# Fitting a nanobody to an acyl carrier protein

How can a binder cover a greasy surface that has acids set into it? This site on a Streptomyces acyl carrier protein mixes leucine, valine and methionine with aspartate and glutamate, so burying the first group risks stripping water from the second. The binder is a 120-residue nanobody. All structures and effects described here come from computation, not from experiment.

Target sequence: MNSNLIRILHTGLNVTQESLQPDATLADLGFDSLALVELSMLLKEQAQIDISDTDLHQAGTLGAINGLVEQKLAEQ

Starting nanobody: DVQLVESGGGLVQPGGSLRLSCAASGDISRNVLMGWYRQAPGKQRELVATIYRYGYRLYADSVKGRFTISRDNAKNTVYLQMNSLRPEDTAVYYCNAVILRPDGKLEDYWGQGTLVTVSS

Backbone model:
């Protein structure tokens, strides 16, 4: 998975390394709507990746979120 | 709803220190982040520092290593410790809080500002 995404999840949202599995759902990560807004803002602030909290919600899993991150990076 | 009151501004010599406080009142249960902005005479308001719910901190490049943002959740208060102050830090400093509304929209709240003057 993308290293900036891993760092933001771990340091910015207190996600444990054990929870960083591609098939982990938002519920497995303990993510509510507030956490998704925080992740969206941190991705924009720290990595210049513009992914909305709505898109993060629809992705549903950490692996799908990583796919969005990789897609946005390829478009830069 | 949410009110923010800044304090701690004043006149200080270059190289000096100040600590700003921002006391929040009202319903802050859905607070995403709090932050400090500043506006110097003739300039646009600029971001100084933000702090997220879990304590993640961001700083403007111009203040990194000199300023520290912190939060006391028991007092609903955010602080800005400003060290090694320079004349270019002279500005009105504003506290900001970003709240996630039940409808999913973000709402900004602002304080009235506190003046910091760095001059010999």
């Amino acid at each position: 998975m993308n290293s900036n995404l891993i760092r933001i999840l771990h340091t910015g949202l207190n996600v444990t390394q054990e929870s960083l599995q591609p098939d982990a759902t938002l519920a497995d990560l303990g993510f509510d709507s507030l956490a998704l807004v925080e992740l969206s803002m941190l991705l924009k602030e720290q990595a210049q990746i513009d992914i909305s909290d709505t898109d993060l919600h629809q992705a549903g899993t950490l692996g799908a979120i990583n796919g969005l991150v990789e897609q946005k990076l390829a478009e830069q | 709803d949410v009110q923010l009151v800044e304090s701690g501004g004043g006149l200080v010599q270059p190289g000096g220190s100040l600590r700003l406080s921002c006391a929040a009142s009202g319903d802050i249960s859905r607070n995403v982040l709090m932050g400090w902005y500043r506006q110097a005479p003739g300039k646009q308001r600029e971001l100084v520092a933000t702090i997220y719910r879990y304590g993640y901190r961001l700083y403007a490049d111009s203040v990194k290593g000199r300023f520290t943002i912190s939060r006391d959740n028991a007092k609903n208060t955010v602080y800005l410790q400003m060290n090694s102050l320079r004349p270019e830090d002279t500005a009105v400093y504003y506290c900001n809080a970003v709240i996630l509304r039940p409808d999913g929209k973000l709402e900004d709240y602002w304080g009235q500002g506190t003046l910091v003057t760095v001059s010999s």

Residues are numbered sequentially along each chain, without an antibody numbering scheme. Each mutant is compared with the parent, the best design up to that point.

## CDR3 and CDR2 on the helical face

Problem: What happens when the nanobody's CDR3 residue Leu100 is changed to Ile?

Solution: The substitution is predicted to be deleterious. Leu100 rests on target Ser33, Leu34 and Val37, whereas the mutant cannot be placed reliably. Isoleucine is just as hydrophobic but branches nearer the backbone, so shape is the probable issue.

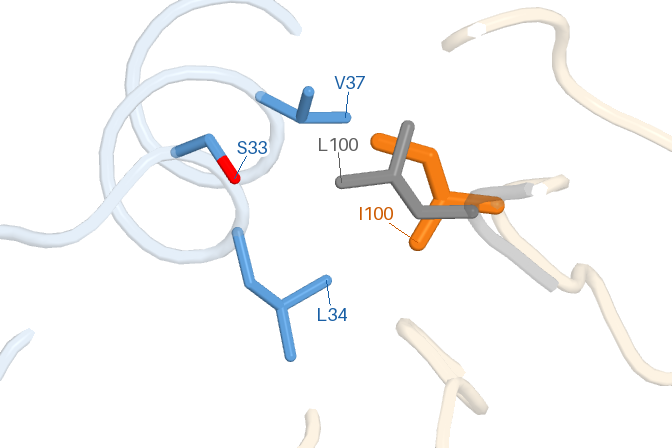
Leu100 to Ile beside target Ser33, Leu34 and Val37, with the old side chain gray, the new one orange and target residues blue, as in all close-ups. Here and below, any dashes link polar atoms that lie close in one sampled model; the text goes by what most predictions agree on, which may be fewer bonds.

Problem: How does the binder respond to Tyr54 to Arg in CDR2, together with Leu100 to Tyr?

Solution: The pair is predicted to be neutral, and the parent stays. Tyr54 lies against target Leu13 and Asn14. Arg54 still touches Leu13 and hydrogen-bonds to the backbones of target Leu13 and Gly30, while its own backbone bonds to Asn14. Tyr100 keeps target Leu34 and Val37 but loses Ser33. Both positions may be tolerant, or a gain may offset a loss.

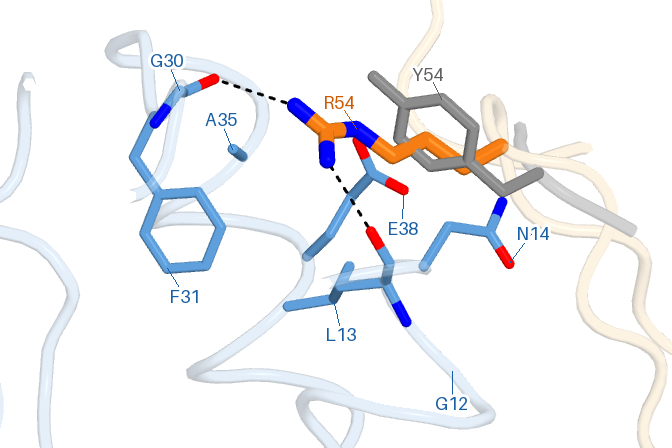
Tyr54 to Arg near target Leu13, Asn14 and Gly30.

Problem: What follows from Tyr52 to Phe and Tyr56 to Val, both in CDR2?

Solution: By the model, this mutant is more likely to bind, and it becomes the parent. Phe52 keeps target Met41 and Leu42 but leaves Glu38. Val56 keeps target Gly12 and Leu42, giving up Thr11 and a hydrogen bond to Gln46. Binder Leu33 also loses touch with Met41. Purely nonpolar groups may suit the surface around Leu42, though this mutant cannot divide the credit between them.

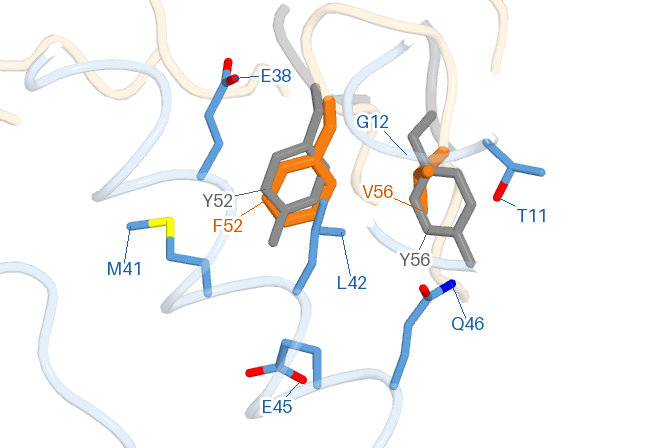
Tyr52 to Phe and Tyr56 to Val near target Gly12, Met41, Leu42 and Gln46.

## CDR2, CDR3 and the acidic residues

Problem: What is the effect of Val56 to His with Leu58 to Arg in CDR2?

Solution: A strongly deleterious effect is predicted. The parent's Val56 touches target Gly12 and Leu42, and its Leu58 touches Glu45, but the mutant has no dependable pose. Arginine near glutamate looks attractive on paper, yet either larger, polar side chain could disturb the fit.

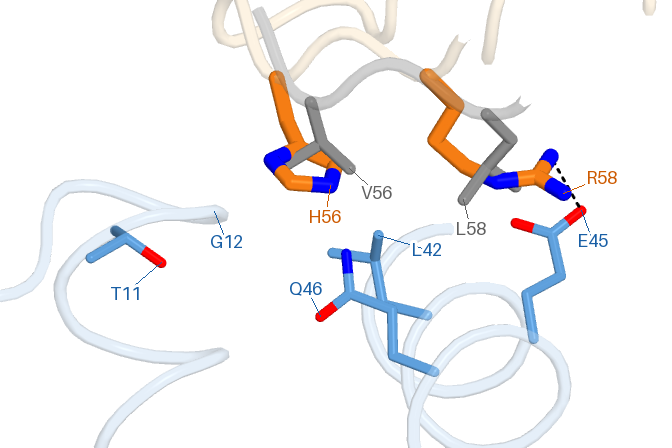
Val56 to His and Leu58 to Arg near target Gly12, Leu42 and Glu45.

Problem: How does Arg53 to Ile, alone in CDR2, fare?

Solution: The model makes this mutant far less likely to bind. Arg53 lies against target Leu34 and forms a salt bridge with Glu38. With isoleucine, no convincing complex emerges. Arginine probably serves both halves of this mixed surface, with a carbon chain for the leucine and a charged tip for the acid.

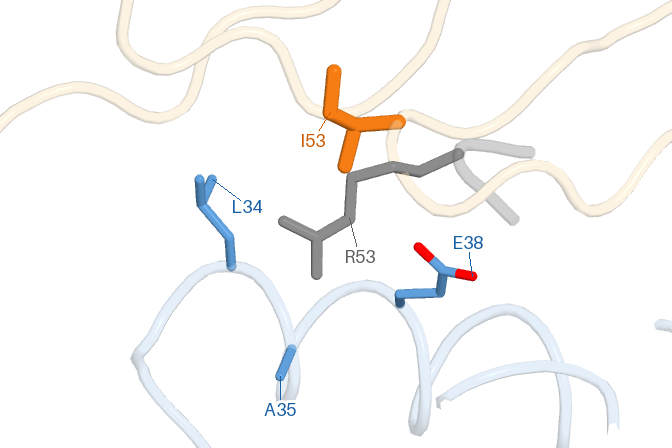
Arg53 to Ile beside target Leu34, Ala35 and Glu38.

Problem: What about Arg53 to Thr, combined with Tyr54 to Leu?

Solution: This pair is predicted to be highly deleterious, and its placement is uncertain. Threonine is polar but short and uncharged, so it cannot reproduce the salt bridge to target Glu38. That loss could suffice, leaving the effect of leucine near target Leu13 and Asn14 unknown.

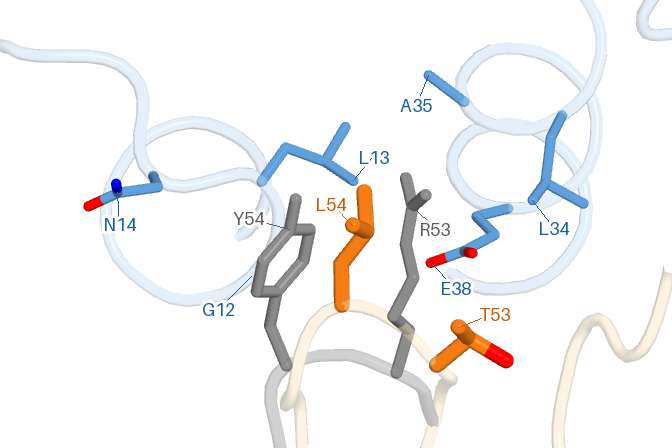
Arg53 to Thr and Tyr54 to Leu near target Leu13, Asn14, Leu34 and Glu38.

Problem: What does Leu100 to Ile do in the parent that carries Phe52 and Val56?

Solution: It is again predicted to be deleterious. Leucine's packing on target Ser33, Leu34 and Val37 gives way to an unresolved pose. Since tyrosine was accommodated here in a double mutant, branching near the backbone is a likelier culprit than bulk.

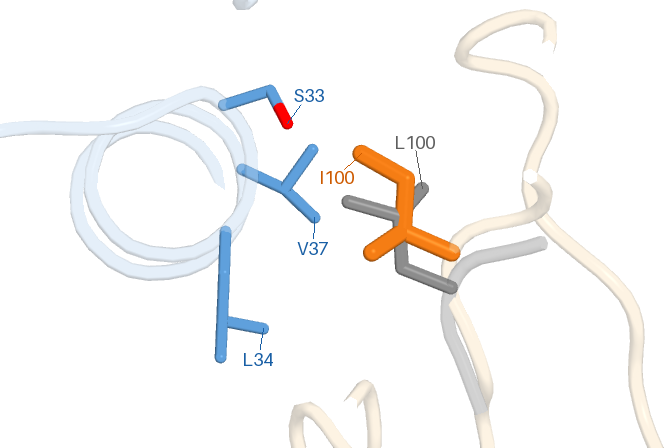
Leu100 to Ile next to target Ser33, Leu34 and Val37.

Problem: What results from shortening CDR2's Leu58 to Ser?

Solution: The substitution is predicted to be beneficial and is carried forward. Leucine merely touches target Glu45, whereas serine both touches it and hydrogen-bonds to it. A small hydroxyl group is plausibly a better neighbour for a carboxylate than a hydrocarbon is.

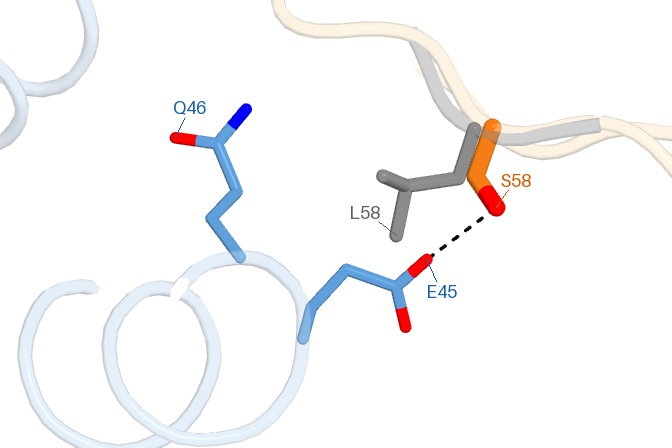
Leu58 to Ser beside target Glu45 and Gln46.

Problem: How do Arg53 to Leu, Ser58 to Asp and Leu100 to Lys act together?

Solution: Binding becomes much less likely, by the model, and no trustworthy pose remains. The mutant removes the partner of target Glu38, exchanges the hydroxyl beside Glu45 for a like charge, and puts a charge where leucine met Leu34 and Val37. Any of these could contribute.

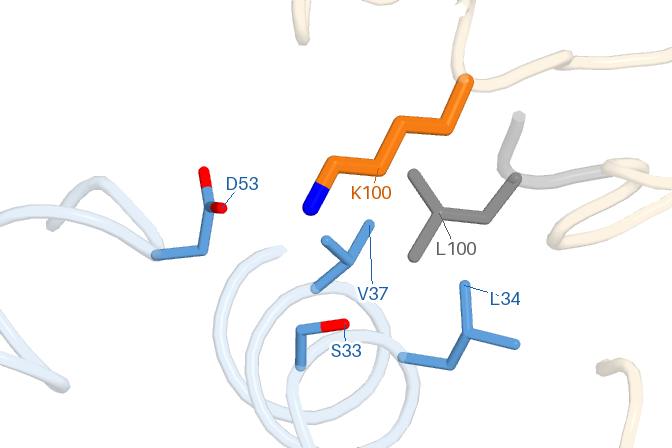
Leu100 to Lys with target Ser33, Leu34, Val37 and Asp53.

Problem: What is expected of Arg53 to Gly, Tyr54 to Val and Leu100 to Glu?

Solution: The combination is predicted to be severely deleterious, with no reliable docking. Glycine offers target Glu38 no side chain, valine has less surface than tyrosine for the Gly12 to Asn14 stretch, and glutamate brings charge to a nonpolar patch. Their separate costs are unknown.

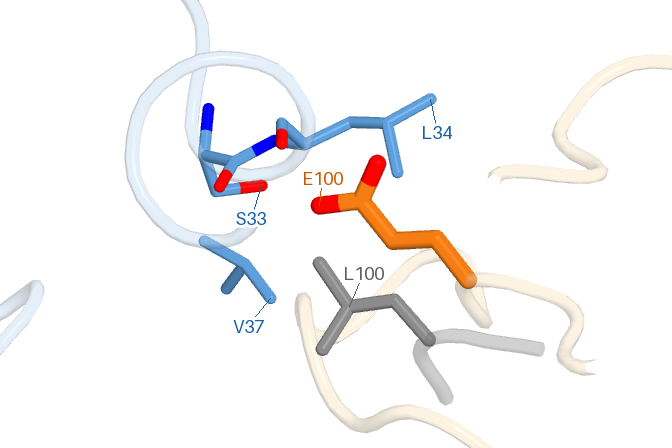
Leu100 to Glu near target Ser33, Leu34 and Val37, with the mutant laid onto the parent's pose.

## The loops around target Val37 and Met41

Problem: What happens when CDR3's Leu106 is changed to Ile?

Solution: The mutant is less likely to bind, by the model, and is set aside. Leu106 only grazes target Val37, while Ile106 packs against Val37 and Met41. The added contact does not explain the result.

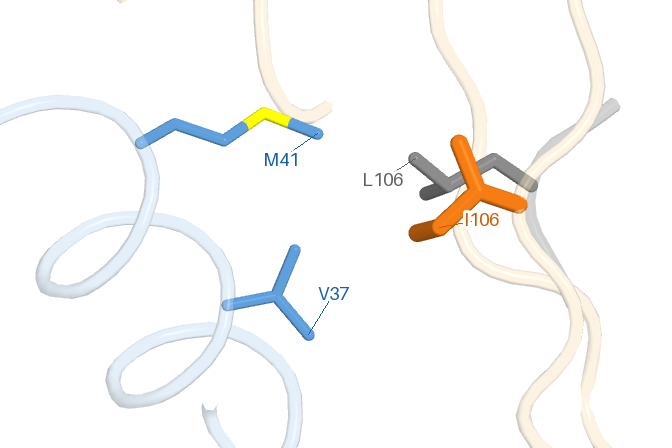
Leu106 to Ile beside target Val37 and Met41.

Problem: What if Leu106 to Ile comes with Leu33 to Pro in CDR1 and Val98 to Lys in CDR3?

Solution: The trio is predicted to be strongly beneficial and becomes the parent. The nanobody shifts on the target. Pro33 meets target Leu34 and Glu38, where Leu33 touched Met41. Lys98 lies across Val37 and Met41, where valine made no lasting contact, and Ile106 now covers Ser33, Leu34 and Val37.

Elsewhere, binder Leu47 reaches target Glu45, Phe52 regains Glu38, and Arg53 gains a salt bridge to Asp32. Binder Val32 leaves Val37 and Met41, and Tyr54 leaves Gly12. Because Ile106 alone was unfavorable, the substitutions appear to cooperate in the new pose.

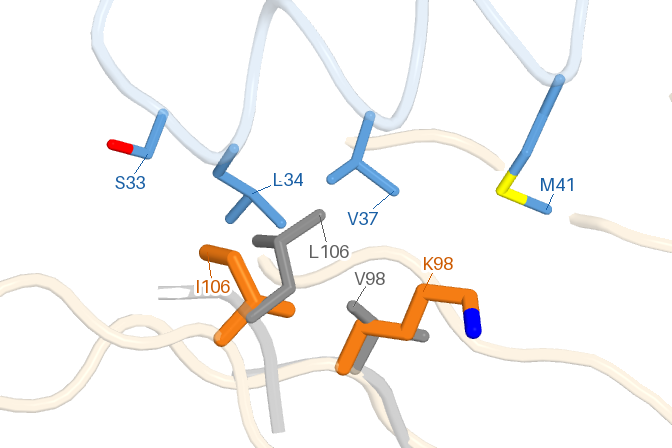
Leu106 to Ile and Val98 to Lys near target Ser33, Leu34, Val37 and Met41, with the earlier binder laid onto the mutant's pose.

Problem: How does the binder take Arg53 to Lys, Val56 to Asp and Ser58 to Leu?

Solution: The predicted effect is highly deleterious. Arg53 bridges target Asp32 and Glu38, but Lys53 holds no steady contact, suggesting that positive charge alone is insufficient. Asp56 trades packing on Gly12 for a position close to the like-charged Glu38. Leu58 touches Met41, Leu42, Glu45 and Gln46 but loses serine's hydrogen bond. Binder Thr50 gains Met41, while Pro33 loses Glu38 and Tyr54 loses Leu13. No single substitution can be blamed.

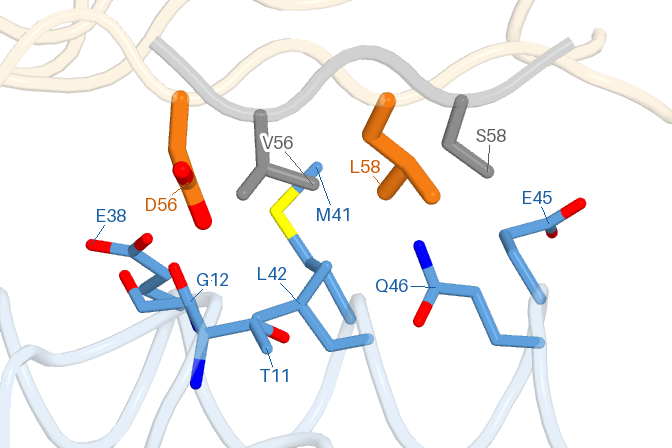
Ser58 to Leu and Val56 to Asp near target Gly12, Glu38, Leu42 and Glu45.

Problem: What does Lys98 to Ile do on its own?

Solution: By the model, it leaves the nanobody far less likely to bind. Lysine packs on target Val37 and Met41, while the isoleucine mutant finds no settled pose. Like the original valine, isoleucine is short and branched and may lack the reach. Lysine's charge could also suit this acidic target, although it shows no salt bridge.

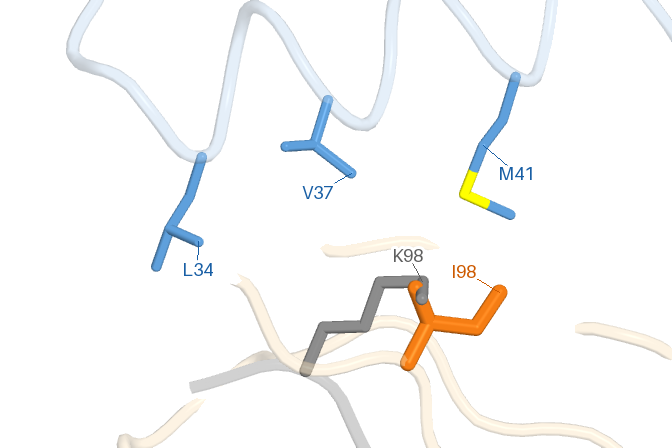
Lys98 to Ile beside target Leu34, Val37 and Met41.

## From the target's Asn14 loop to Glu45

Problem: What is the consequence of Tyr54 to Phe?

Solution: It is predicted to be neutral, so tyrosine stays. Both rings rest on target Leu13 and Asn14, which suggests that the hydroxyl contributes little.

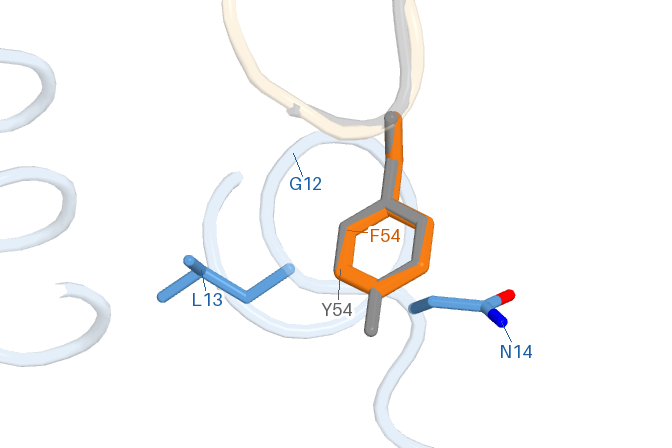
Tyr54 to Phe beside target Gly12, Leu13 and Asn14.

Problem: How do Pro33 to Lys, Phe52 to Lys and Tyr54 to Trp fare together?

Solution: They are predicted to be strongly deleterious, and the complex is poorly defined. The mutant replaces the proline against target Leu34 and Glu38, removes the ring covering Met41 and Leu42, and enlarges the ring beside Leu13. Lost nonpolar packing is a plausible cause, but no substitution is isolated.

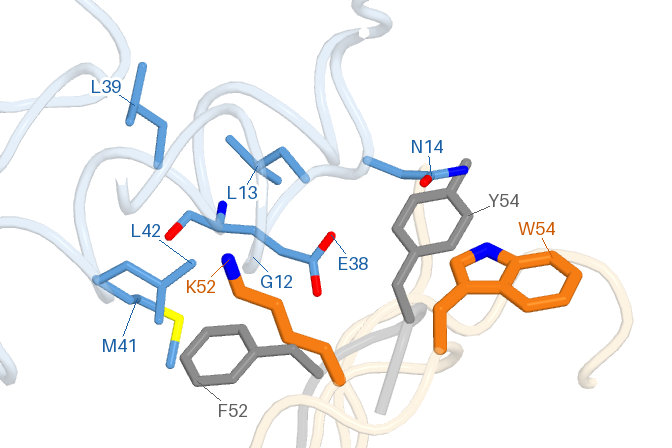
Phe52 to Lys and Tyr54 to Trp near target Leu13, Glu38, Met41 and Leu42, with the mutant laid onto the parent's pose.

Problem: What comes of Thr50 to Asp in CDR2?

Solution: This substitution is predicted to be beneficial and joins the parent. Threonine only brushes target Met41 and Glu45, and aspartate sits close to Glu45. Like charges should repel, so these contacts do not account for the gain.

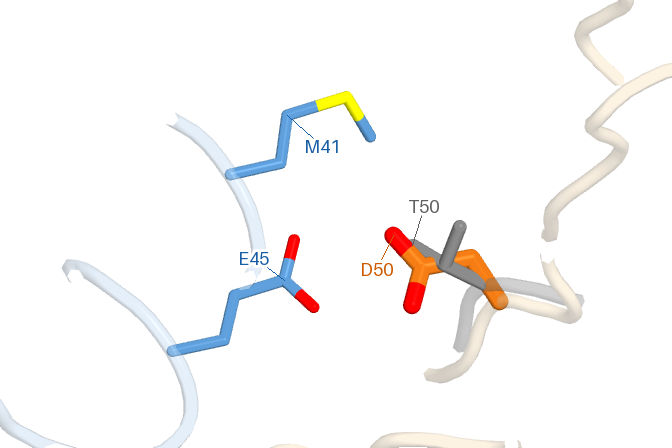
Thr50 to Asp near target Met41 and Glu45.

Problem: What happens if Ile106 is returned to Leu?

Solution: The mutant is much less likely to bind, by the model. Ile106 covers target Ser33, Leu34 and Val37, whereas leucine keeps only Val37. Binder Pro33 moves from Leu34 and Glu38 to Met41, binder Val32 picks up Val37 and Glu38, and Arg53 loses a backbone hydrogen bond to Glu38. This partly resembles the earlier arrangement, so isoleucine seems to support the shifted pose.

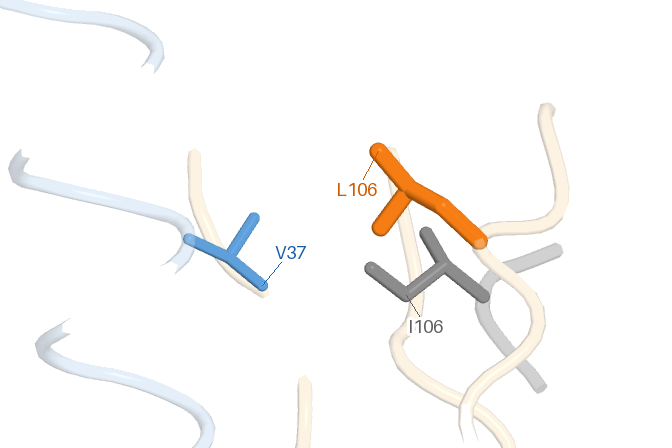
Ile106 to Leu beside target Val37, with the parent laid onto the mutant's pose.

Problem: And what if Phe52 is returned to Tyr?

Solution: A large deleterious effect is predicted. Both rings touch target Glu38, Met41 and Leu42, and tyrosine even adds a hydrogen bond to Glu45. The contacts alone do not explain the loss, though partly burying a hydroxyl may cost more than that bond repays.

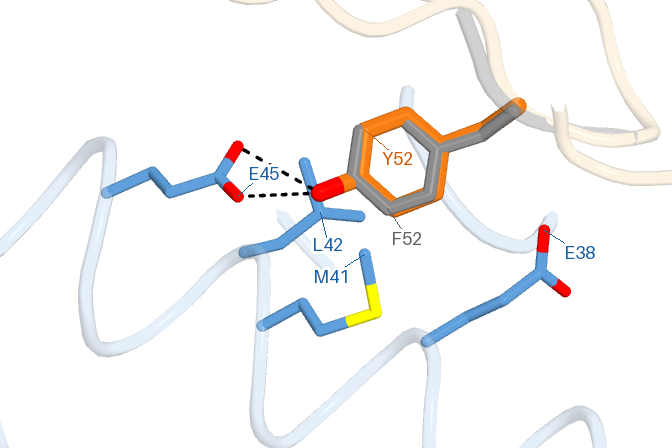
Phe52 to Tyr among target Glu38, Met41, Leu42 and Glu45.

## The whole interface

The best design carries Leu33 to Pro, Thr50 to Asp, Tyr52 to Phe, Tyr56 to Val, Leu58 to Ser, Val98 to Lys and Leu106 to Ile. Its interface is confidently modelled, and it is predicted to be far more likely to bind than the starting nanobody.

Final sequence: DVQLVESGGGLVQPGGSLRLSCAASGDISRNVPMGWYRQAPGKQRELVADIFRYGVRSYADSVKGRFTISRDNAKNTVYLQMNSLRPEDTAVYYCNAKILRPDGKIEDYWGQGTLVTVSS

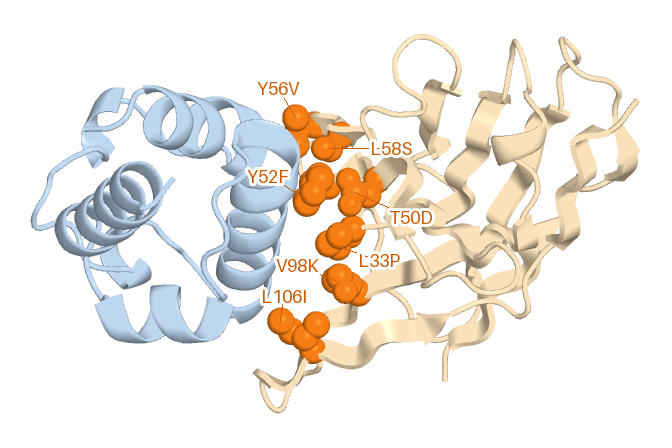
The final complex, with the target pale blue, the binder pale orange and side chains that differ from the start as orange spheres.

The predictions favor nonpolar cover for the target's helix, with polar partners placed at its acids. Binder Arg53 pairs with target Asp32 and Glu38, and Phe52 supplies a plain aromatic ring for Met41 and Leu42. The long Lys98 spans Val37 and Met41, while Ile106 covers Ser33, Leu34 and Val37, a benefit seen only in the design carrying Pro33 and Lys98. Leu100 lies beside them on target Asp32 and Leu34.

Toward the edges, the model favors a small hydrogen-bonding serine at binder position 58 for target Glu45, retains a compact valine at 56, and accepts either tyrosine or phenylalanine at 54. It also prefers Asp50, for reasons that remain unclear.

The predictions argue against replacing Arg53, since every mutant lacking it fares far worse, and against isoleucine at 98 or 100. In the final setting they also disfavor tyrosine at 52 and leucine at 106. An extra contact or hydrogen bond is not enough to make a substitution favorable, and each must be judged in the pose its neighbours create.